Student: How does a binder grip a helical surface where greasy methionines and leucines lie among charged glutamates and arginines? The target is a Sel1 repeat family protein from Hyphomicrobiales, possibly a single domain of it, and the binder is a nanobody.

Target sequence: MIRSATLPRPAVEKGTSAEMLFHLGMMYRLGREVERNYVTAHKWFNIAALKGSHEARRCRCEISREMTAPEIAEAQRQARDWISLH

Starting nanobody: EVQLAESGGGLVEPGGSLRLSCAASGRIRGILYMGWGRQAPGKQRELVATIFSDGQKLYVDSVKGRFTISRDNAKNTVYLQMNSLKPEDTAVYYCNAMRRINKGTYEYSWGQGTQVTVSS

Co-folded model of the target and the binder:
Amino acid sequence: MIRSATLPRPAVEKGTSAEMLFHLGMMYRLGREVERNYVTAHKWFNIAALKGSHEARRCRCEISREMTAPEIAEAQRQARDWISLH
Amino acid sequence: EVQLAESGGGLVEPGGSLRLSCAASGRIRGILYMGWGRQAPGKQRELVATIFSDGQKLYVDSVKGRFTISRDNAKNTVYLQMNSLKPEDTAVYYCNAMRRINKGTYEYSWGQGTQVTVSS
């Protein structure tokens, strides 16, 4: 099922600010507008943190305590993939 | 807490327009984003549009080009201009907001909803 037709890849282009990426992470963390997905949330927090978001760095740490090591590894892989394309 | 007051719903003919409004009041400091979701009968609630604190906007594909989200910062109000309405847009439209209360603590709020009906 597609949770949100516009949110996945096309809505997050290169040049997207650290602030918007942090907010996307929160959207997936809370699961109110889209289906909750901690792997996707962690991915966006990772990228936002690299772009300078201190809040994303903190939120990444917070949700990591509720994630398995394989989930964290997958989130990191997805973040690297996104960065390599953007 | 954030209180969300929605208005602007109604009955409209296909091709018509409506403008929804959502005024935020109460503890509005720290709002990270506001937006709109909708729920048609028998369907799951879906994202419609979101405006972020930095002014960036997201839309679901089905409304791109027809709907525009905007914000009046002086009034803490977001608007959804809905043009070229179709029967498929019939739903209860809910305003939402997400606010950071403090480090690590967030409050998510939904309005009561306003009915939009697009029918001949």
């Amino acid at each position: 099922m597609i949770r949100s037709a516009t949110l996945p890849r096309p809505a997050v282009e290169k040049g997207t600010s650290a602030e918007m990426l942090f907010h996307l992470g929160m959207m997936y963390r809370l699961g109110r507008e889209v289906e909750r997905n901690y792997v996707t949330a962690h991915k966006w927090f990772n990228i936002a943190a690299l772009k300078g978001s201190h809040e994303a760095r903190r939120c990444r740490c917070e949700i990591s305590r509720e994630m398995t090591a394989p989930e964290i590894a997958e989130a990191q892989r997805q973040a690297r993939d996104w960065i390599s394309l953007h | 807490e954030v209180q969300l007051a929605e208005s602007g719903g109604g009955l409209v003919e296909p091709g018509g327009s409506l403008r929804l409004s959502c005024a935020a009041s109460g503890r509005i400091r720290g709002i990270l984003y506001m937006g709109w979701g909708r729920q048609a009968p028998g369907k799951q609630r879906e994202l419609v549009a979101t405006i972020f604190s930095d002014g960036q906007k997201l839309y679901v594909d089905s409304v791109k080009g027809r709907f525009t989200i905007s914000r009046d910062n002086a009034k803490n109000t977001v608007y959804l201009q809905m043009n070229s309405l179709k029967p498929e847009d019939t739903a209860v439209y809910y305003c939402n907001a997400m606010r950071r209360i403090n480090k690590g603590t967030y409050e998510y709020s939904w309005g009561q909803g306003t009915q939009v009906t697009v029918s001949s």

Tutor: It has to cover the nonpolar side chains without burying charges unpartnered. All structures and binding changes here are computed, and none is confirmed by measurement. Numbering runs sequentially along each chain, without an antibody scheme. Each variant is built on the incumbent, the best design so far, and compared with it.

Student: The binder's Gln56, in CDR2, hydrogen-bonds to target Ser17 and rests on Met20, while its Asn96 grazes target Glu33. Do threonine in place of Gln56 and isoleucine in place of Asn96 strengthen or weaken the complex?

Tutor: They are predicted to weaken it, and no reliable pose emerges. Threonine may be too short to reach Ser17, but either mutation could be responsible.

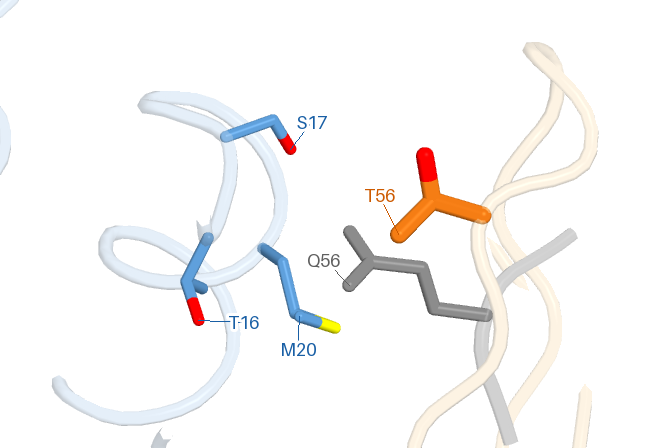
Threonine in place of Gln56 near target Thr16, Ser17 and Met20, with the old side chain gray, the new one orange and target residues blue. In every panel, a dashed line is a polar contact in that particular model; a bond that most other predictions lack is treated as absent in the text.

Student: Ser53 skims target Glu19. Tyr106, in CDR3, lies against target Met26 and hydrogen-bonds to Glu55. What do leucine in place of Ser53 and serine in place of Tyr106 do to affinity?

Tutor: They reduce predicted affinity, leaving the pose uncertain. Serine probably cannot span the distance that tyrosine does, though the leucine may contribute.

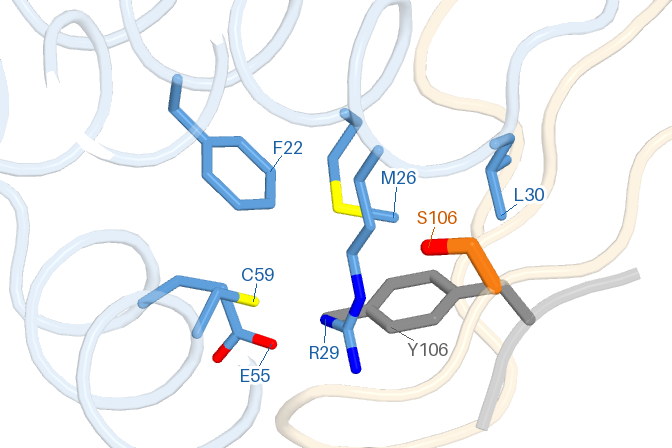
Serine in place of Tyr106, laid onto the earlier pose, with target Phe22, Met26 and Glu55.

Student: Tyr59 has no lasting target contact, whereas Tyr108 leans on target Arg32 and Glu33, hydrogen-bonding to the latter. Would you expect tryptophan in place of Tyr59 and arginine in place of Tyr108 to loosen the hold?

Tutor: Yes, the modelled hold loosens, with no dependable pose. One possibility is that the new arginine is repelled by target Arg32.

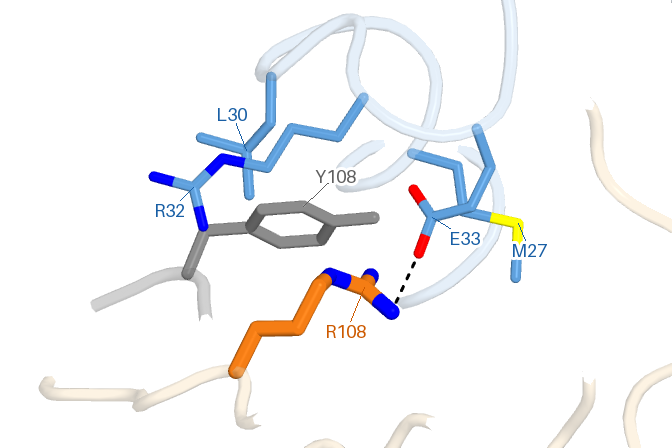
Arginine in place of Tyr108, with target Leu30, Arg32 and Glu33.

Student: What would you anticipate from aspartate in place of that noncontacting Tyr59, by itself?

Tutor: Essentially no predicted change, so the starting design remains the incumbent. Aspartate makes no lasting contact either, though the binder's Tyr108 picks up target Leu30. This side chain seems to matter little.

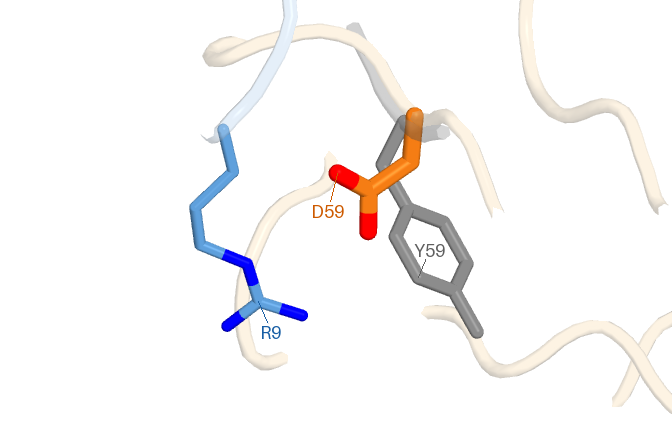
Aspartate in place of Tyr59, with the old binder laid onto the new pose, near target Arg9.

Student: Leu32, in CDR1, sits against target His23. Is the binder worse with alanine in place of Leu32?

Tutor: No, it is predicted to bind far better, and this becomes the incumbent. Alanine still touches His23. The binder's Lys64, Tyr108 and Trp110 gain contact with target Ala11, Leu30 and Glu33 respectively, while Tyr108 loses its hydrogen bond to Glu33. Perhaps the bulkier leucine keeps the surfaces from settling together.

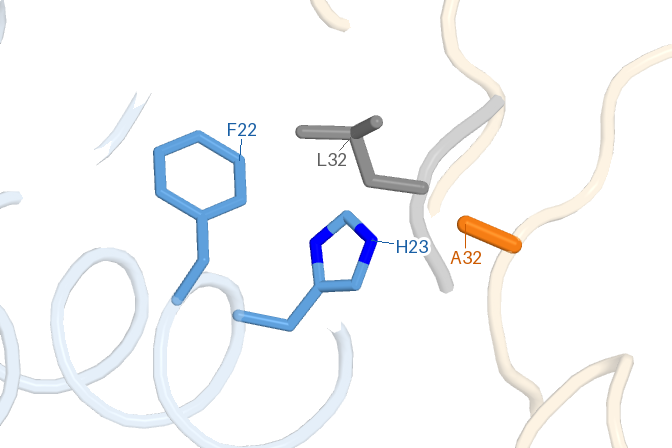
Alanine in place of Leu32, with target Phe22 and His23.

Student: Gln56 now bonds to both the backbone and side chain of target Ser17 and rests on Met20. Lys103 brushes target Glu55 and Arg58. True or false: glutamate in place of Gln56 with proline in place of Lys103 strengthens binding.

Tutor: False; computed binding gets much weaker. Glu56 keeps Met20 but loses Ser17, and Pro103 has no steady partner. The binder's Ala32 leaves target His23, and its Leu47 loses a backbone bond to Glu33. Proline may distort CDR3 and shift the fit, but the mutations are not separated.

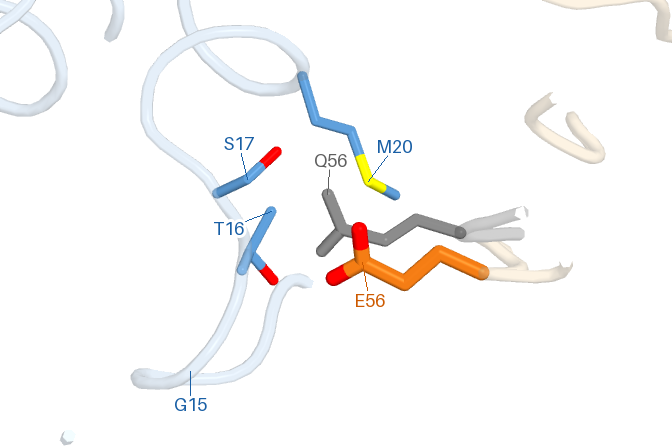
Glutamate in place of Gln56, with target Gly15, Thr16, Ser17 and Met20.

Student: Asp54 hydrogen-bonds to target Ser17 and lies near Glu19, while Gly104 only just reaches target Arg58. Do asparagine in place of Asp54 and isoleucine in place of Gly104 strengthen or weaken the complex?

Tutor: They strengthen it in the prediction, and both carry forward. Asn54 keeps the Ser17 bond, Ile104 merely grazes Arg58, and the binder's Gln56 adds a bond to the backbone of target Gly15. Removing a negative charge beside Glu19 plausibly helps, although isoleucine may share the credit.

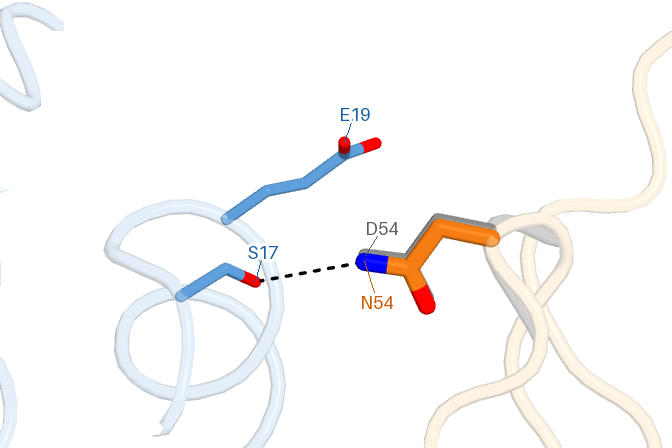
Asparagine in place of Asp54, with target Ser17 and Glu19.

Student: Leu58 nestles against target Pro10 and Met20, and Arg100 forms a salt bridge with target Glu55. What do methionine in place of Leu58 and serine in place of Arg100 do to affinity?

Tutor: Predicted affinity drops sharply. Met58 touches target Leu24 instead, Ser100 finds no partner, and the binder's Asp61 and Ser62 let go of target Arg9 and Pro8. Both the unreplaced salt bridge and the loosened target loop could be costly.

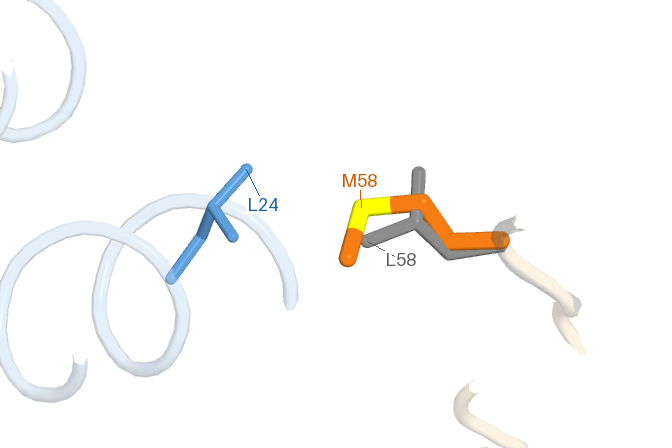
Methionine in place of Leu58, with the old binder laid onto the new pose, beside target Leu24.

Student: Would valine in place of that same Leu58 loosen the hold, together with arginine in place of Tyr108, which covers target Leu30, Arg32 and Glu33?

Tutor: Yes, the expected hold is far looser, and the pose is unresolved. Valine has less reach and arginine puts charge beside Leu30, so each may spoil a nonpolar contact.

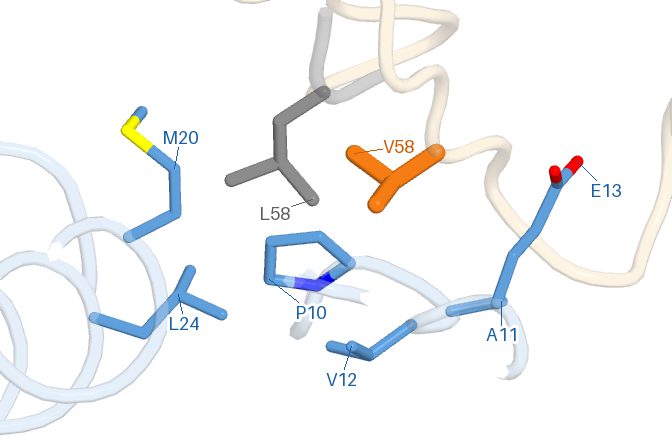
Valine in place of Leu58, with target Pro10, Val12, Met20 and Leu24.

Student: Phe52, in CDR2, presses on target Met20 and His23. Gln56 bonds to target Gly15 and Ser17 and touches Thr16 and Met20. What would you anticipate from leucine in place of Phe52 with glutamate in place of Gln56?

Tutor: A predicted improvement, and both join the incumbent. Leu52 lies against Glu19 and Met20, while Glu56 holds Ser17 by backbone and side chain. The binder's Thr50 gains Met20, though its Asn54 releases Ser17. The smaller leucine may let CDR2 reseat. Glu56 also appears in the weaker proline variant, so its effect may depend on its surroundings.

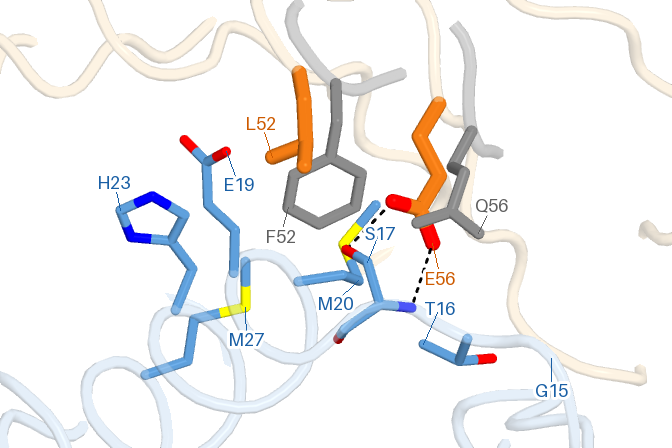
Glutamate in place of Gln56 and leucine in place of Phe52, with target Ser17, Glu19, Met20 and His23.

Student: Glu56 has that grip on Ser17, and Ile104 now rests on target Arg58. Is the binder worse with asparagine in place of Glu56 and glycine in place of Ile104?

Tutor: Yes, it is predicted to bind much worse. Asn56 still bonds to Ser17 but loses its backbone and Met20. Gly104 scarcely reaches the target, and the binder's Lys103 and Tyr106 lose their bonds to Arg58. Shortening the side chains seems to slacken both loops.

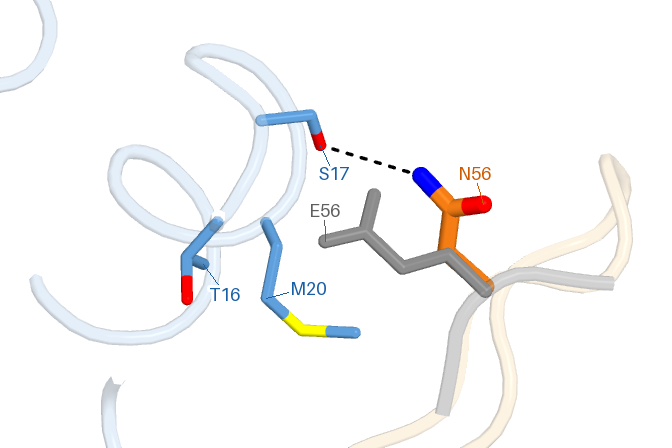
Asparagine in place of Glu56, with target Thr16, Ser17 and Met20.

Student: Leu58 now contacts target Val12, Met20 and Leu24, and Tyr108 contacts target Leu30. True or false: alanine in place of Leu58 with glutamate in place of Tyr108 strengthens binding.

Tutor: False; modelled binding is far weaker, without a trustworthy pose. Alanine probably leaves a hollow, and glutamate is a poor neighbor for Leu30.

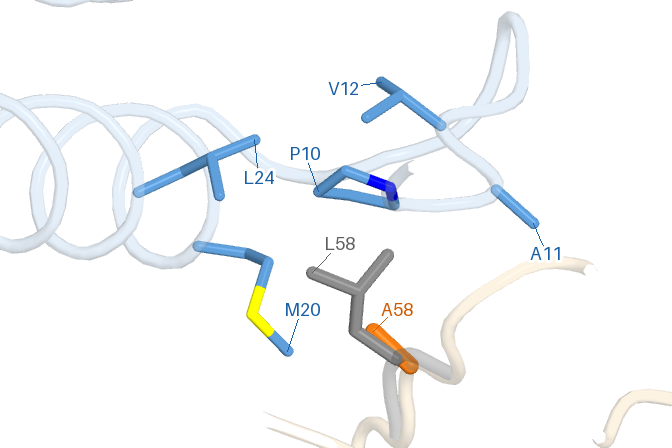
Alanine in place of Leu58, laid onto the earlier pose, with target Val12, Met20 and Leu24.

Student: Tyr106 lies on target Phe22 and hydrogen-bonds to Glu55 and Arg58. Does tryptophan in place of Tyr106, with glutamate again in place of Tyr108 beside target Leu30, strengthen or weaken the complex?

Tutor: It is predicted to weaken it greatly, and no pose is convincing. Tryptophan lacks tyrosine's hydroxyl, but the glutamate alone might explain the result.

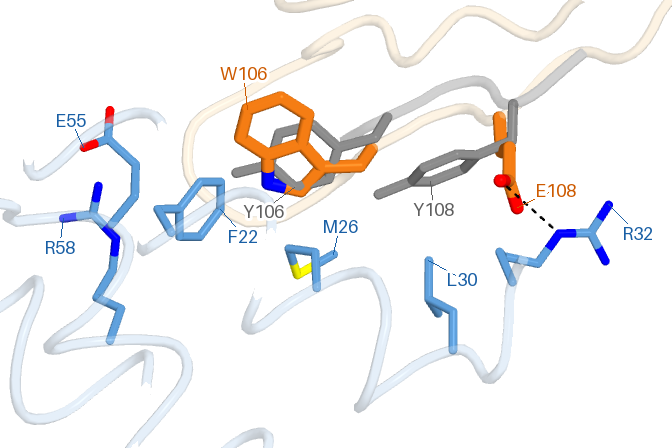
Tryptophan in place of Tyr106 and glutamate in place of Tyr108, with target Phe22, Leu30, Glu55 and Arg58.

Student: Arg100 and Tyr106 both engage target Glu55. What do histidine in place of Arg100 and arginine in place of Tyr106 do to affinity?

Tutor: They leave predicted affinity about the same, so the incumbent stays. His100 has no steady contact, but Arg106 takes over the Glu55 salt bridge while lying on target Phe22. That handover probably compensates.

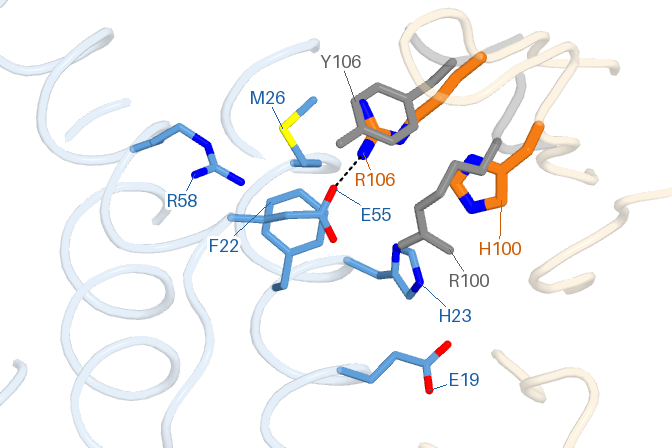
Arginine in place of Tyr106 and histidine in place of Arg100, with target Phe22 and Glu55.

Student: Glu56 holds target Ser17 and Met20, and Met98, in CDR3, brushes target His23. Would asparagine in place of Glu56 and phenylalanine in place of Met98 loosen the hold?

Tutor: Yes, markedly so in the prediction, with the pose in doubt. Asparagine may again be too short, and a rigid ring might crowd His23.

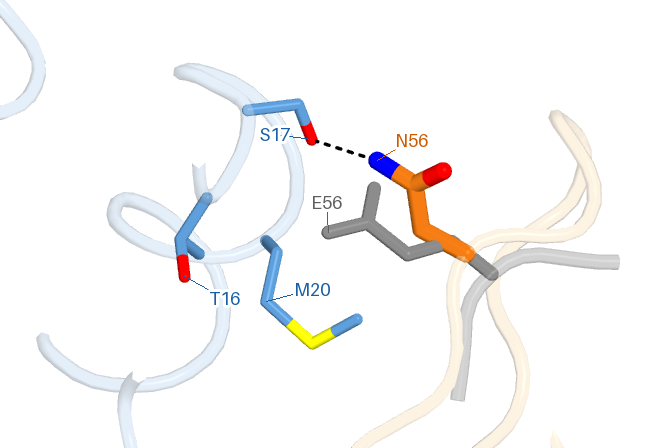
Asparagine in place of Glu56, with target Thr16, Ser17 and Met20.

Student: Thr50, in CDR2, touches target Met20 and Met27, while Ile104 rests on target Arg58. What would you anticipate from isoleucine in place of Thr50 and arginine in place of Ile104?

Tutor: A computed improvement, and both are kept. Ile50 meets the same methionines, plausibly suiting them better without a hydroxyl. Arg104 lies along Arg58 despite their like charges, so its contribution is unclear. The binder's Leu58 regains target Pro10, and its Arg100 adds a salt bridge to Glu19.

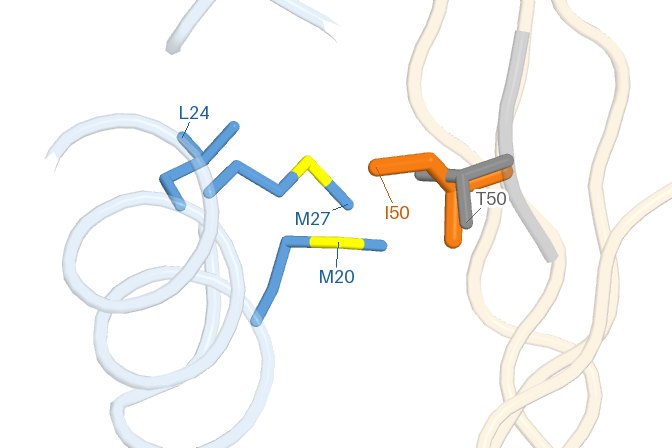
Isoleucine in place of Thr50, with target Met20, Leu24 and Met27.

Student: Which design is best overall?

Tutor: That last variant, predicted to bind far better than the start, with a confidently modelled interface. It carries Ala32, Ile50, Leu52, Asn54, Glu56 and Arg104.

Final nanobody: EVQLAESGGGLVEPGGSLRLSCAASGRIRGIAYMGWGRQAPGKQRELVAIILSNGEKLYVDSVKGRFTISRDNAKNTVYLQMNSLKPEDTAVYYCNAMRRINKRTYEYSWGQGTQVTVSS

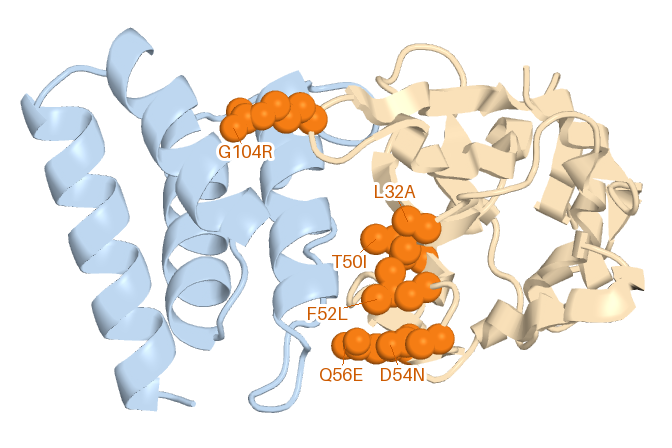
The final complex, with the target pale blue, the binder pale orange and side chains that differ from the start as orange spheres.

Student: So what does this target want from a binder?

Tutor: The predictions favor aliphatic side chains at binder positions 50, 52 and 58 around target Met20, Leu24 and Met27, and a small residue at 32, the only gain traced to a single mutation. They favor a long polar side chain at 56 for target Ser17, a neutral one at 54 near Glu19, an arginine reaching Glu55, and tyrosine at 108 against Leu30. Position 106 suits tyrosine, or arginine when it takes over the salt bridge. The binder's Tyr33 and Leu47 hold target Met27 and Glu33, and its framework around Asp61 holds Pro8 and Arg9.

The predictions discourage shortening 56 or 58, placing charge at 108, and leaving Glu55 without a positive partner. Those warnings come from paired mutations, so each remains an inference.